Interviewer: The target is a glutaredoxin domain-containing protein from unclassified Candidatus Bathyarchaeota.

Its sequence is: MKVTVYSLPDCPKCDKIKEYLKKRGVEFEARWFDTEAQTGFIMMNMFGNPPILTAGSAVRPSEEMFEGYTLKEDKVEEVLGSG

The starting minibinder is: GVSKAQKKAVREAVEALIKKGELSEEEFSVKNITEDEYKKLAQFIKWDISTGNAPATVDKNGNIIFEKSSPAFYIALRSLKRLIERIIEFRRQQ

Backbone model:
């Protein structure tokens, strides 16, 4: 199962998700939230903002994983278990 | 809903692409943009503005005003063109 984090530069929330995945020992690919990624998410009607976590077919934007700057670890685990 | 201001920005961008010869009006016309397609195009433009990739400002009434004299404007339009091509392909599969 491939895990990917779509990120922007200078992004504290992006750093927090990556740090959590590293702590959990989860291998992941870091990709930029570039035009190609944006287009792909838009076509699947995913309009949430980075950081975006994907695991297999599961997709979760930052709005679903954070309360303010606090990572909701149970929401991350749901994505990892869904993929 | 997509706001009237957002729809106007989408139409201006599409019309700019047509005027530059980057998009065929026969393939994609402002008259035939669906509500769902407006939502996609407006979201893409919003992301371009928020990431600093689109040379645009917001006026007193909330309208998006593109800086059309900037080379960055035409670079941003090429990115939007790629999304439009994906939408055209999607239409053909329906």

All structures and outcomes here are computed predictions, not measurements.

How would W47->F in the binder change the interaction with the target?

Designer: It is predicted to weaken it. The tryptophan, on helix 2, lies against target F33, Q38, I42 and F47 and hydrogen-bonds to N49. Phenylalanine, smaller and without a ring NH, keeps only F33 and Q38. New contacts elsewhere, including a salt bridge from binder R82 to target E36, apparently don't compensate.

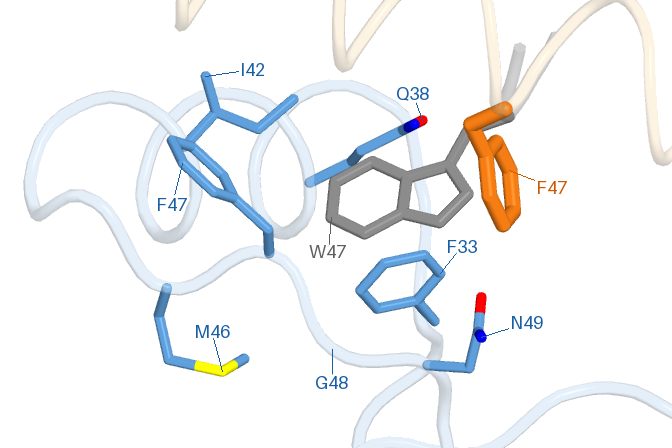
W47->F beside target F33, Q38, I42, F47 and N49, with the old side chain gray, the new one orange and target residues blue. Here and below, any dashes link polar atoms that lie close in one sampled model; the discussion ignores those that don't recur across predictions.

Interviewer: Does K39->M leave the binder's affinity intact?

Designer: Yes, predicted affinity is intact, though no better, so lysine stays. Either side chain reaches target F47 from helix 2, suggesting that this contact needs no charge.

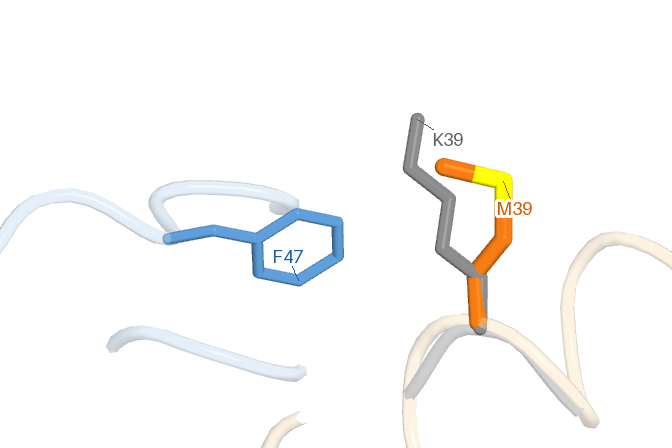
K39->M beside target F47.

Interviewer: What is the expected affinity change for F44->T?

Designer: A predicted decrease. Binder F44, on helix 2, rests on target T35 and I42, whereas threonine only grazes I42. A small, polar side chain probably covers that hydrophobic residue poorly.

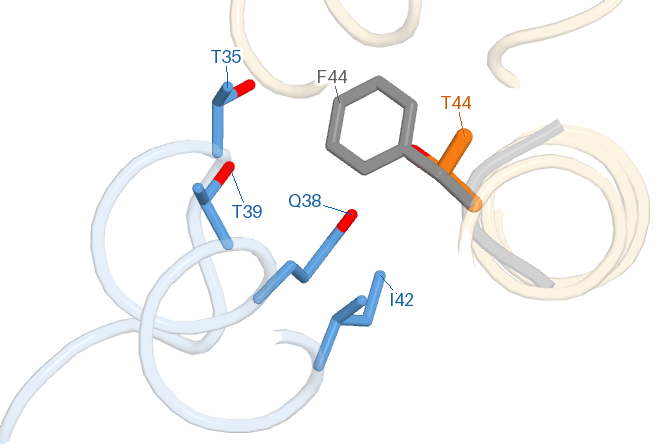
F44->T with target T35, Q38, T39 and I42.

Interviewer: Following R86->F, how does the binder compare with the running best?

Designer: It is modelled to bind worse. Both residues meet target T39 and M43 from helix 3. Binder Q43 loses touch with target I42, but that also happens harmlessly with K39->M, so the cause is unclear.

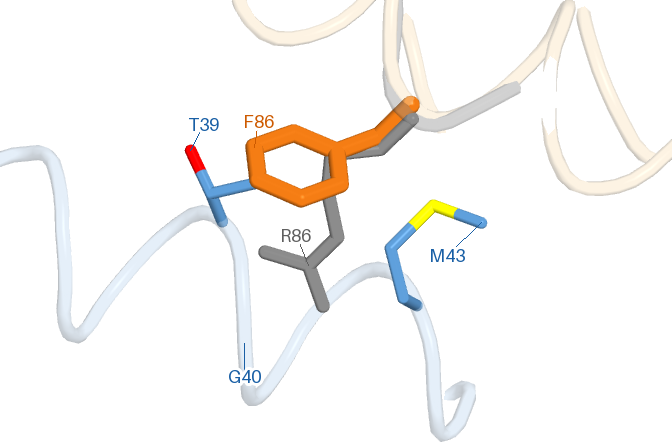
R86->F near target T39, G40 and M43.

Interviewer: Would I87->M make the binder better?

Designer: Probably not; the prediction looks worse. Binder I87, on helix 3, sits against target M43, which the new methionine hardly brushes. The stiffer, branched isoleucine may hold that contact more steadily.

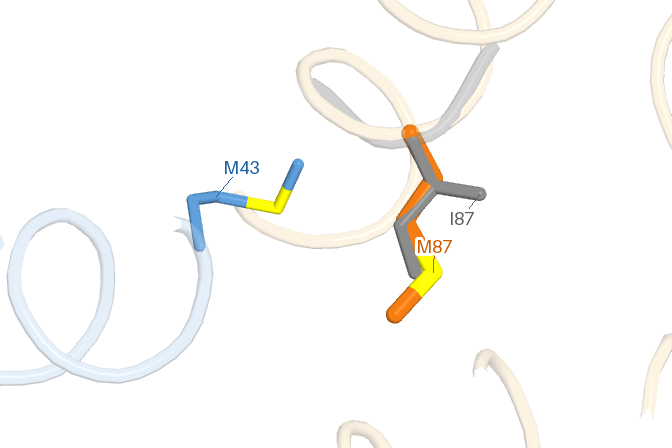
I87->M beside target M43.

Interviewer: Would the K40->M variant outcompete the running best?

Designer: No, it is predicted to lose by a wide margin. Binder K40, on helix 2, lies along target I42, M43 and F47 and hydrogen-bonds to N45. Methionine keeps I42 and F47 but loses M43 and the hydrogen bond, suggesting that lysine's amino tip matters.

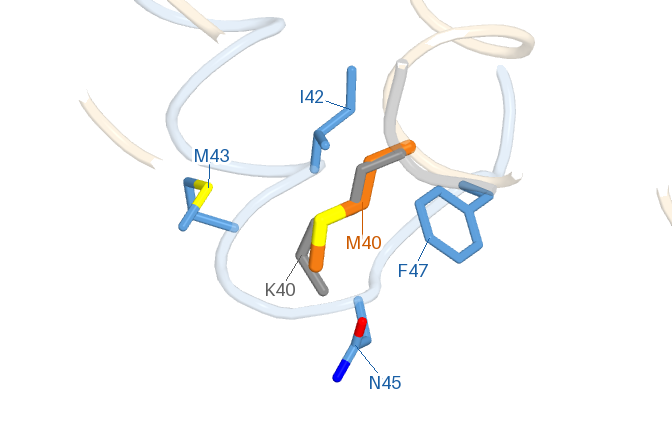
K40->M among target I42, M43, N45 and F47.

Interviewer: How would K40->L change the interaction?

Designer: It is expected to weaken it greatly. No reliable bound arrangement emerges, so the new contacts are unknown. Like methionine, though, leucine cannot replace lysine's hydrogen bond to target N45.

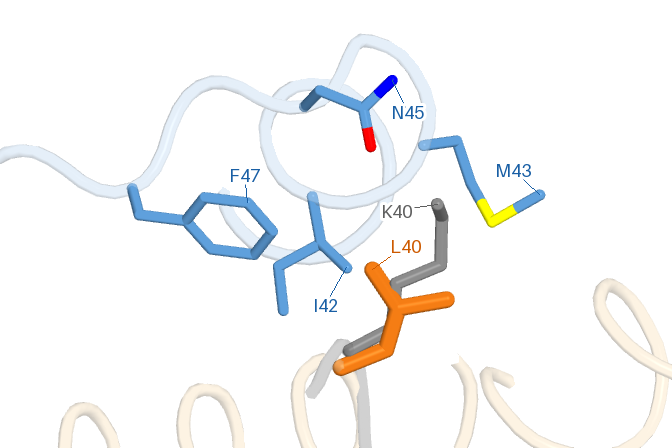
K40->L with target I42, M43, N45 and F47.

Interviewer: Does A16->E leave affinity where it is?

Designer: No, predicted affinity actually increases, and this becomes the running best. Neither residue at this helix 1 position touches the target consistently, so the contacts don't explain the gain.

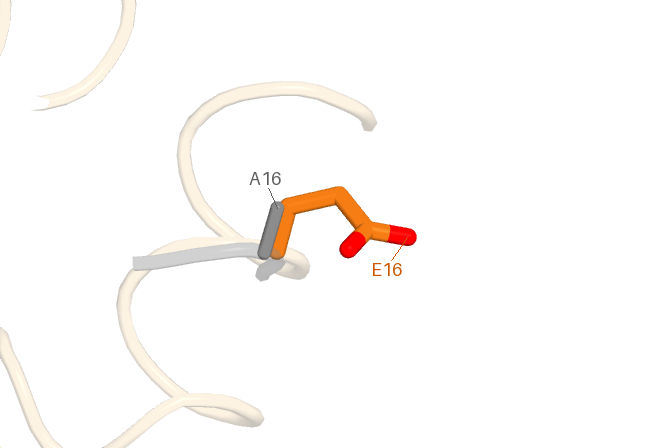
A16->E, with no target residue close enough to show.

Interviewer: What affinity change is expected for I87->K?

Designer: A large computed decrease. Isoleucine leans on target M43, while the lysine variant cannot be placed with confidence. A charge probably suits that nonpolar contact even less than a flexible methionine does.

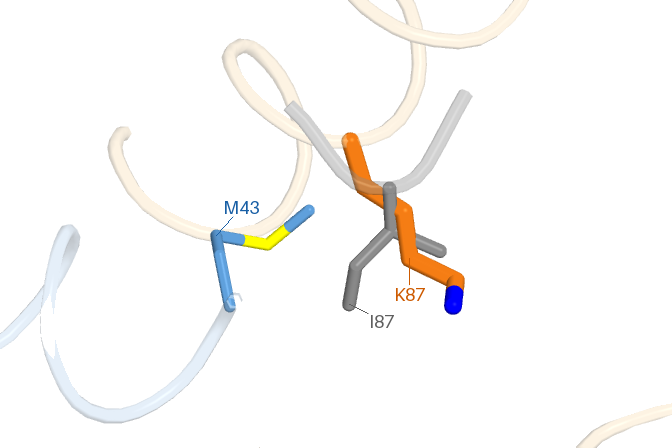
I87->K with target M43.

Interviewer: After F44->I, how does binding compare with the running best?

Designer: It is predicted to be comparable, so phenylalanine stays. Isoleucine gives up target T35, which binder R82 picks up, but remains against target I42. Since threonine fares worse, nonpolar bulk seems more important here than an aromatic ring.

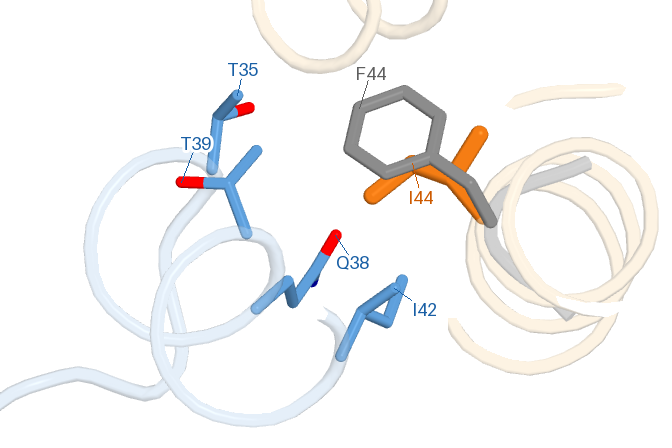
F44->I near target T35, Q38, T39 and I42.

Interviewer: With A16->E in place, would W47->F make the binder better?

Designer: Probably not; it again looks worse in the prediction. Phenylalanine now touches target Q38, T39 and I42, but lacks tryptophan's contacts with target F33, F47 and N49. Binder F44 also comes away from target T35 and I42. The smaller ring seems unable to span this site.

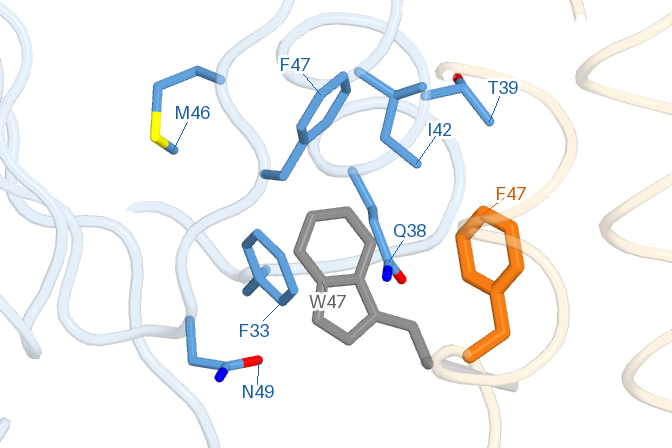
W47->F among target F33, Q38, T39, I42, F47 and N49.

Interviewer: Would the Q43->Y variant outcompete the running best?

Designer: No, it is predicted to lose heavily. On helix 2, tyrosine keeps glutamine's contacts with target I42 and F47 and adds a hydrogen bond to the latter's backbone. However, binder W47 loses both of those target residues, so the bulky ring may disturb the local fit.

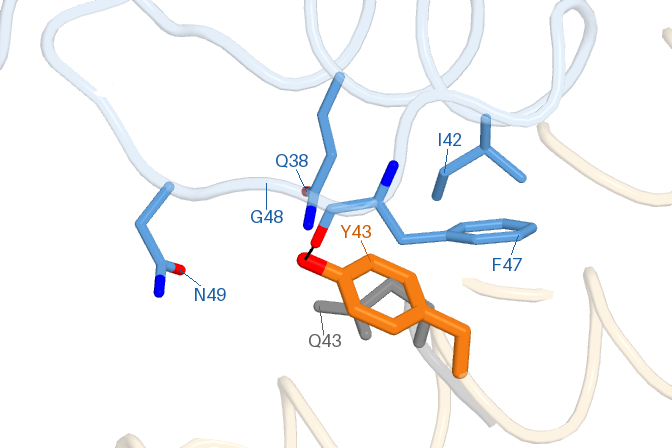
Q43->Y near target Q38, I42, F47 and N49.

Interviewer: How would K40->L change the interaction now that the binder carries E16?

Designer: It would again weaken it sharply, by prediction. Lysine here contacts target I42 and M43 and bonds to N45, while the leucine variant has no dependable placement. The gain from A16->E doesn't rescue it.

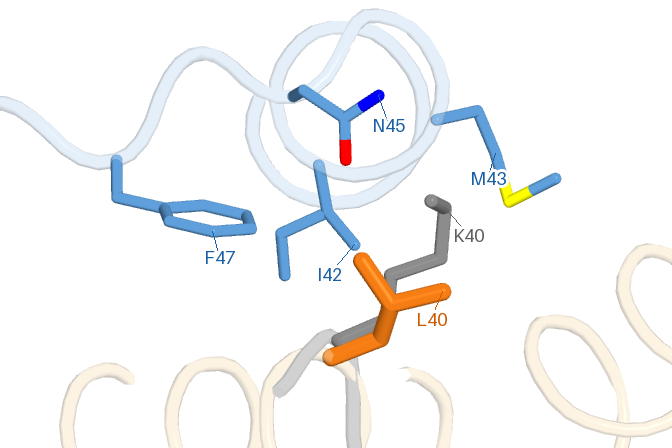
K40->L alongside target I42, M43, N45 and F47.

Interviewer: Does T51->L leave affinity unchanged?

Designer: No, computed affinity rises, and the replacement joins A16->E in the running best. Binder T51, on helix 2, only skims target L8, whereas leucine settles against both L8 and F33. Its longer, nonpolar side chain plausibly buries more of this hydrophobic loop surface.

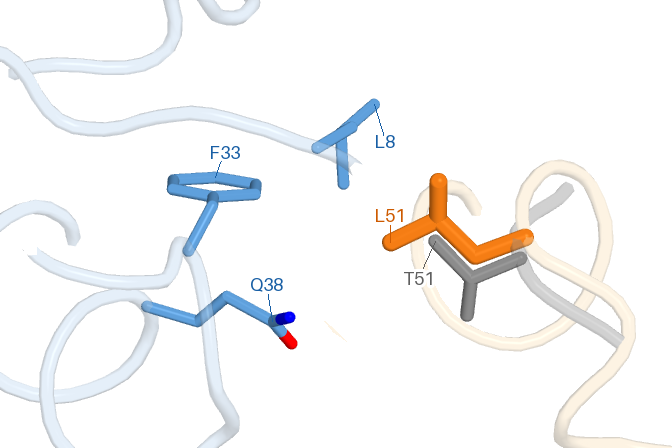
T51->L beside target L8, F33 and Q38.

Interviewer: What is the expected affinity change for D48->Q?

Designer: A predicted increase, so this is carried forward too. The aspartate on helix 2 scarcely reaches target Q38, but glutamine hydrogen-bonds to it. The extra length probably helps, as may an amide that can both donate and accept.

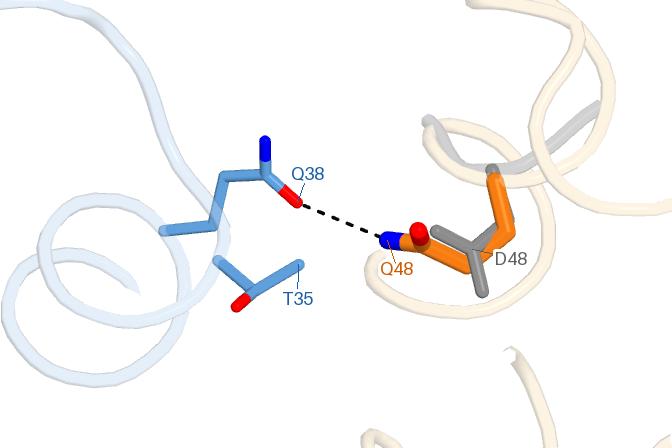
D48->Q near target T35 and Q38.

Interviewer: Following Q43->Y on this updated running best, how does binding compare?

Designer: It is modelled to be worse. Glutamine touches target I42 and F47, while tyrosine retains only F47. In both backgrounds, then, the ring costs some packing on target I42, which may explain its poor showing.

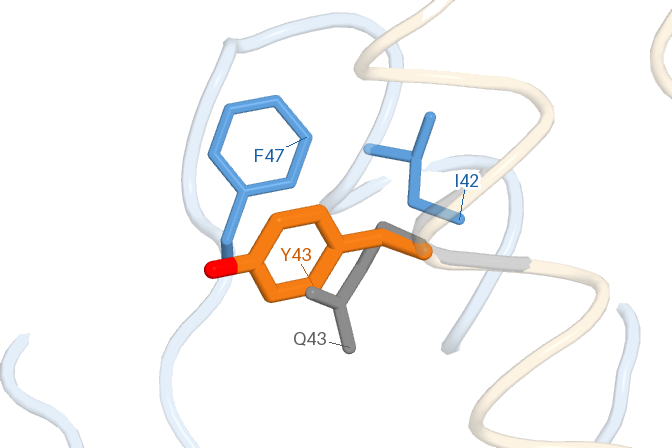
Q43->Y beside target I42 and F47.

Interviewer: Would K39->R make the binder better?

Designer: Probably not; predicted binding looks unchanged, and lysine stays. Arginine rests on target F47 just as lysine and methionine do, so a long side chain may be enough.

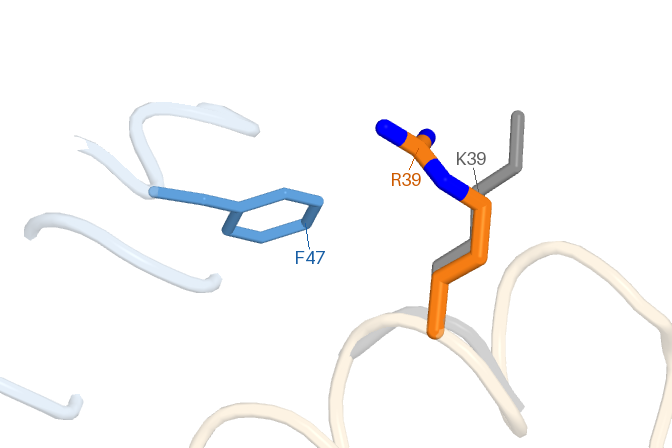
K39->R next to target F47.

Interviewer: Would the D36->Q variant outcompete the running best?

Designer: Plausibly not; they are predicted to be evenly matched, so aspartate stays. On helix 2, glutamine turns a glancing contact with target N45 into a hydrogen bond. That bond may merely repay the cost of displacing water.

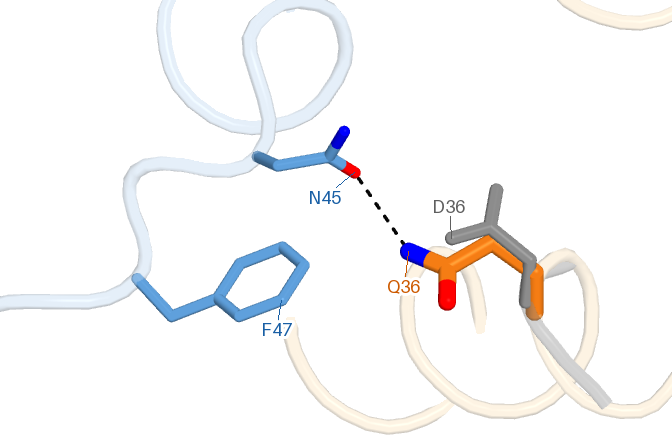
D36->Q near target N45 and F47.

Interviewer: Which design is best overall?

Designer: The one carrying A16->E/D48->Q/T51->L, which has a confidently modelled interface and is predicted to bind far better than the start.

Its sequence is: GVSKAQKKAVREAVEELIKKGELSEEEFSVKNITEDEYKKLAQFIKWQISLGNAPATVDKNGNIIFEKSSPAFYIALRSLKRLIERIIEFRRQQ

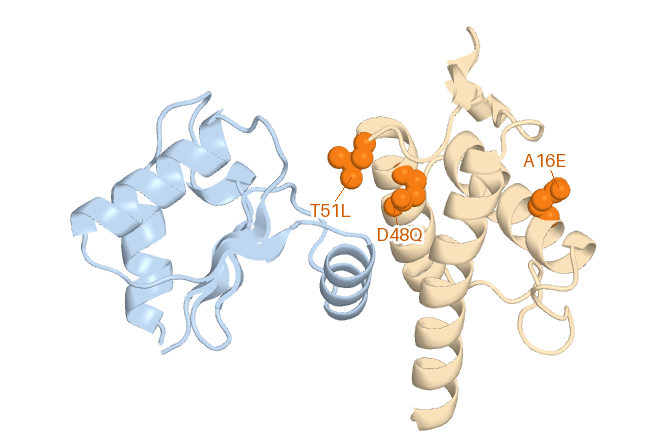
The whole final complex, with the target pale blue, the binder pale orange and A16->E/D48->Q/T51->L as orange spheres.

Interviewer: What does this target want from a binder?

Designer: The predictions favor covering target I42, M43 and F47 with helices 2 and 3, supported by particular hydrogen bonds. On helix 2, they favor lysine at 40 for target N45, tryptophan at 47 for broad packing and its bond to target N49, and a sizeable hydrophobic residue at 44. Leucine at 51 extends the interface to target L8 and F33, and glutamine at 48 engages target Q38.

On helix 3, binder L83, R86, I87 and F90 gather around target M43, though no variant probes 83 or 90. Binder positions 36 and 39 tolerate the replacements tried, and glutamate at 16 is favored without an evident contact.

In the binder, the predictions disfavor methionine or leucine at 40, a smaller ring at 47, threonine at 44, tyrosine at 43, phenylalanine at 86, and methionine or lysine at 87. They also suggest that an added hydrogen bond is no guarantee of improvement, especially when neighboring packing is lost.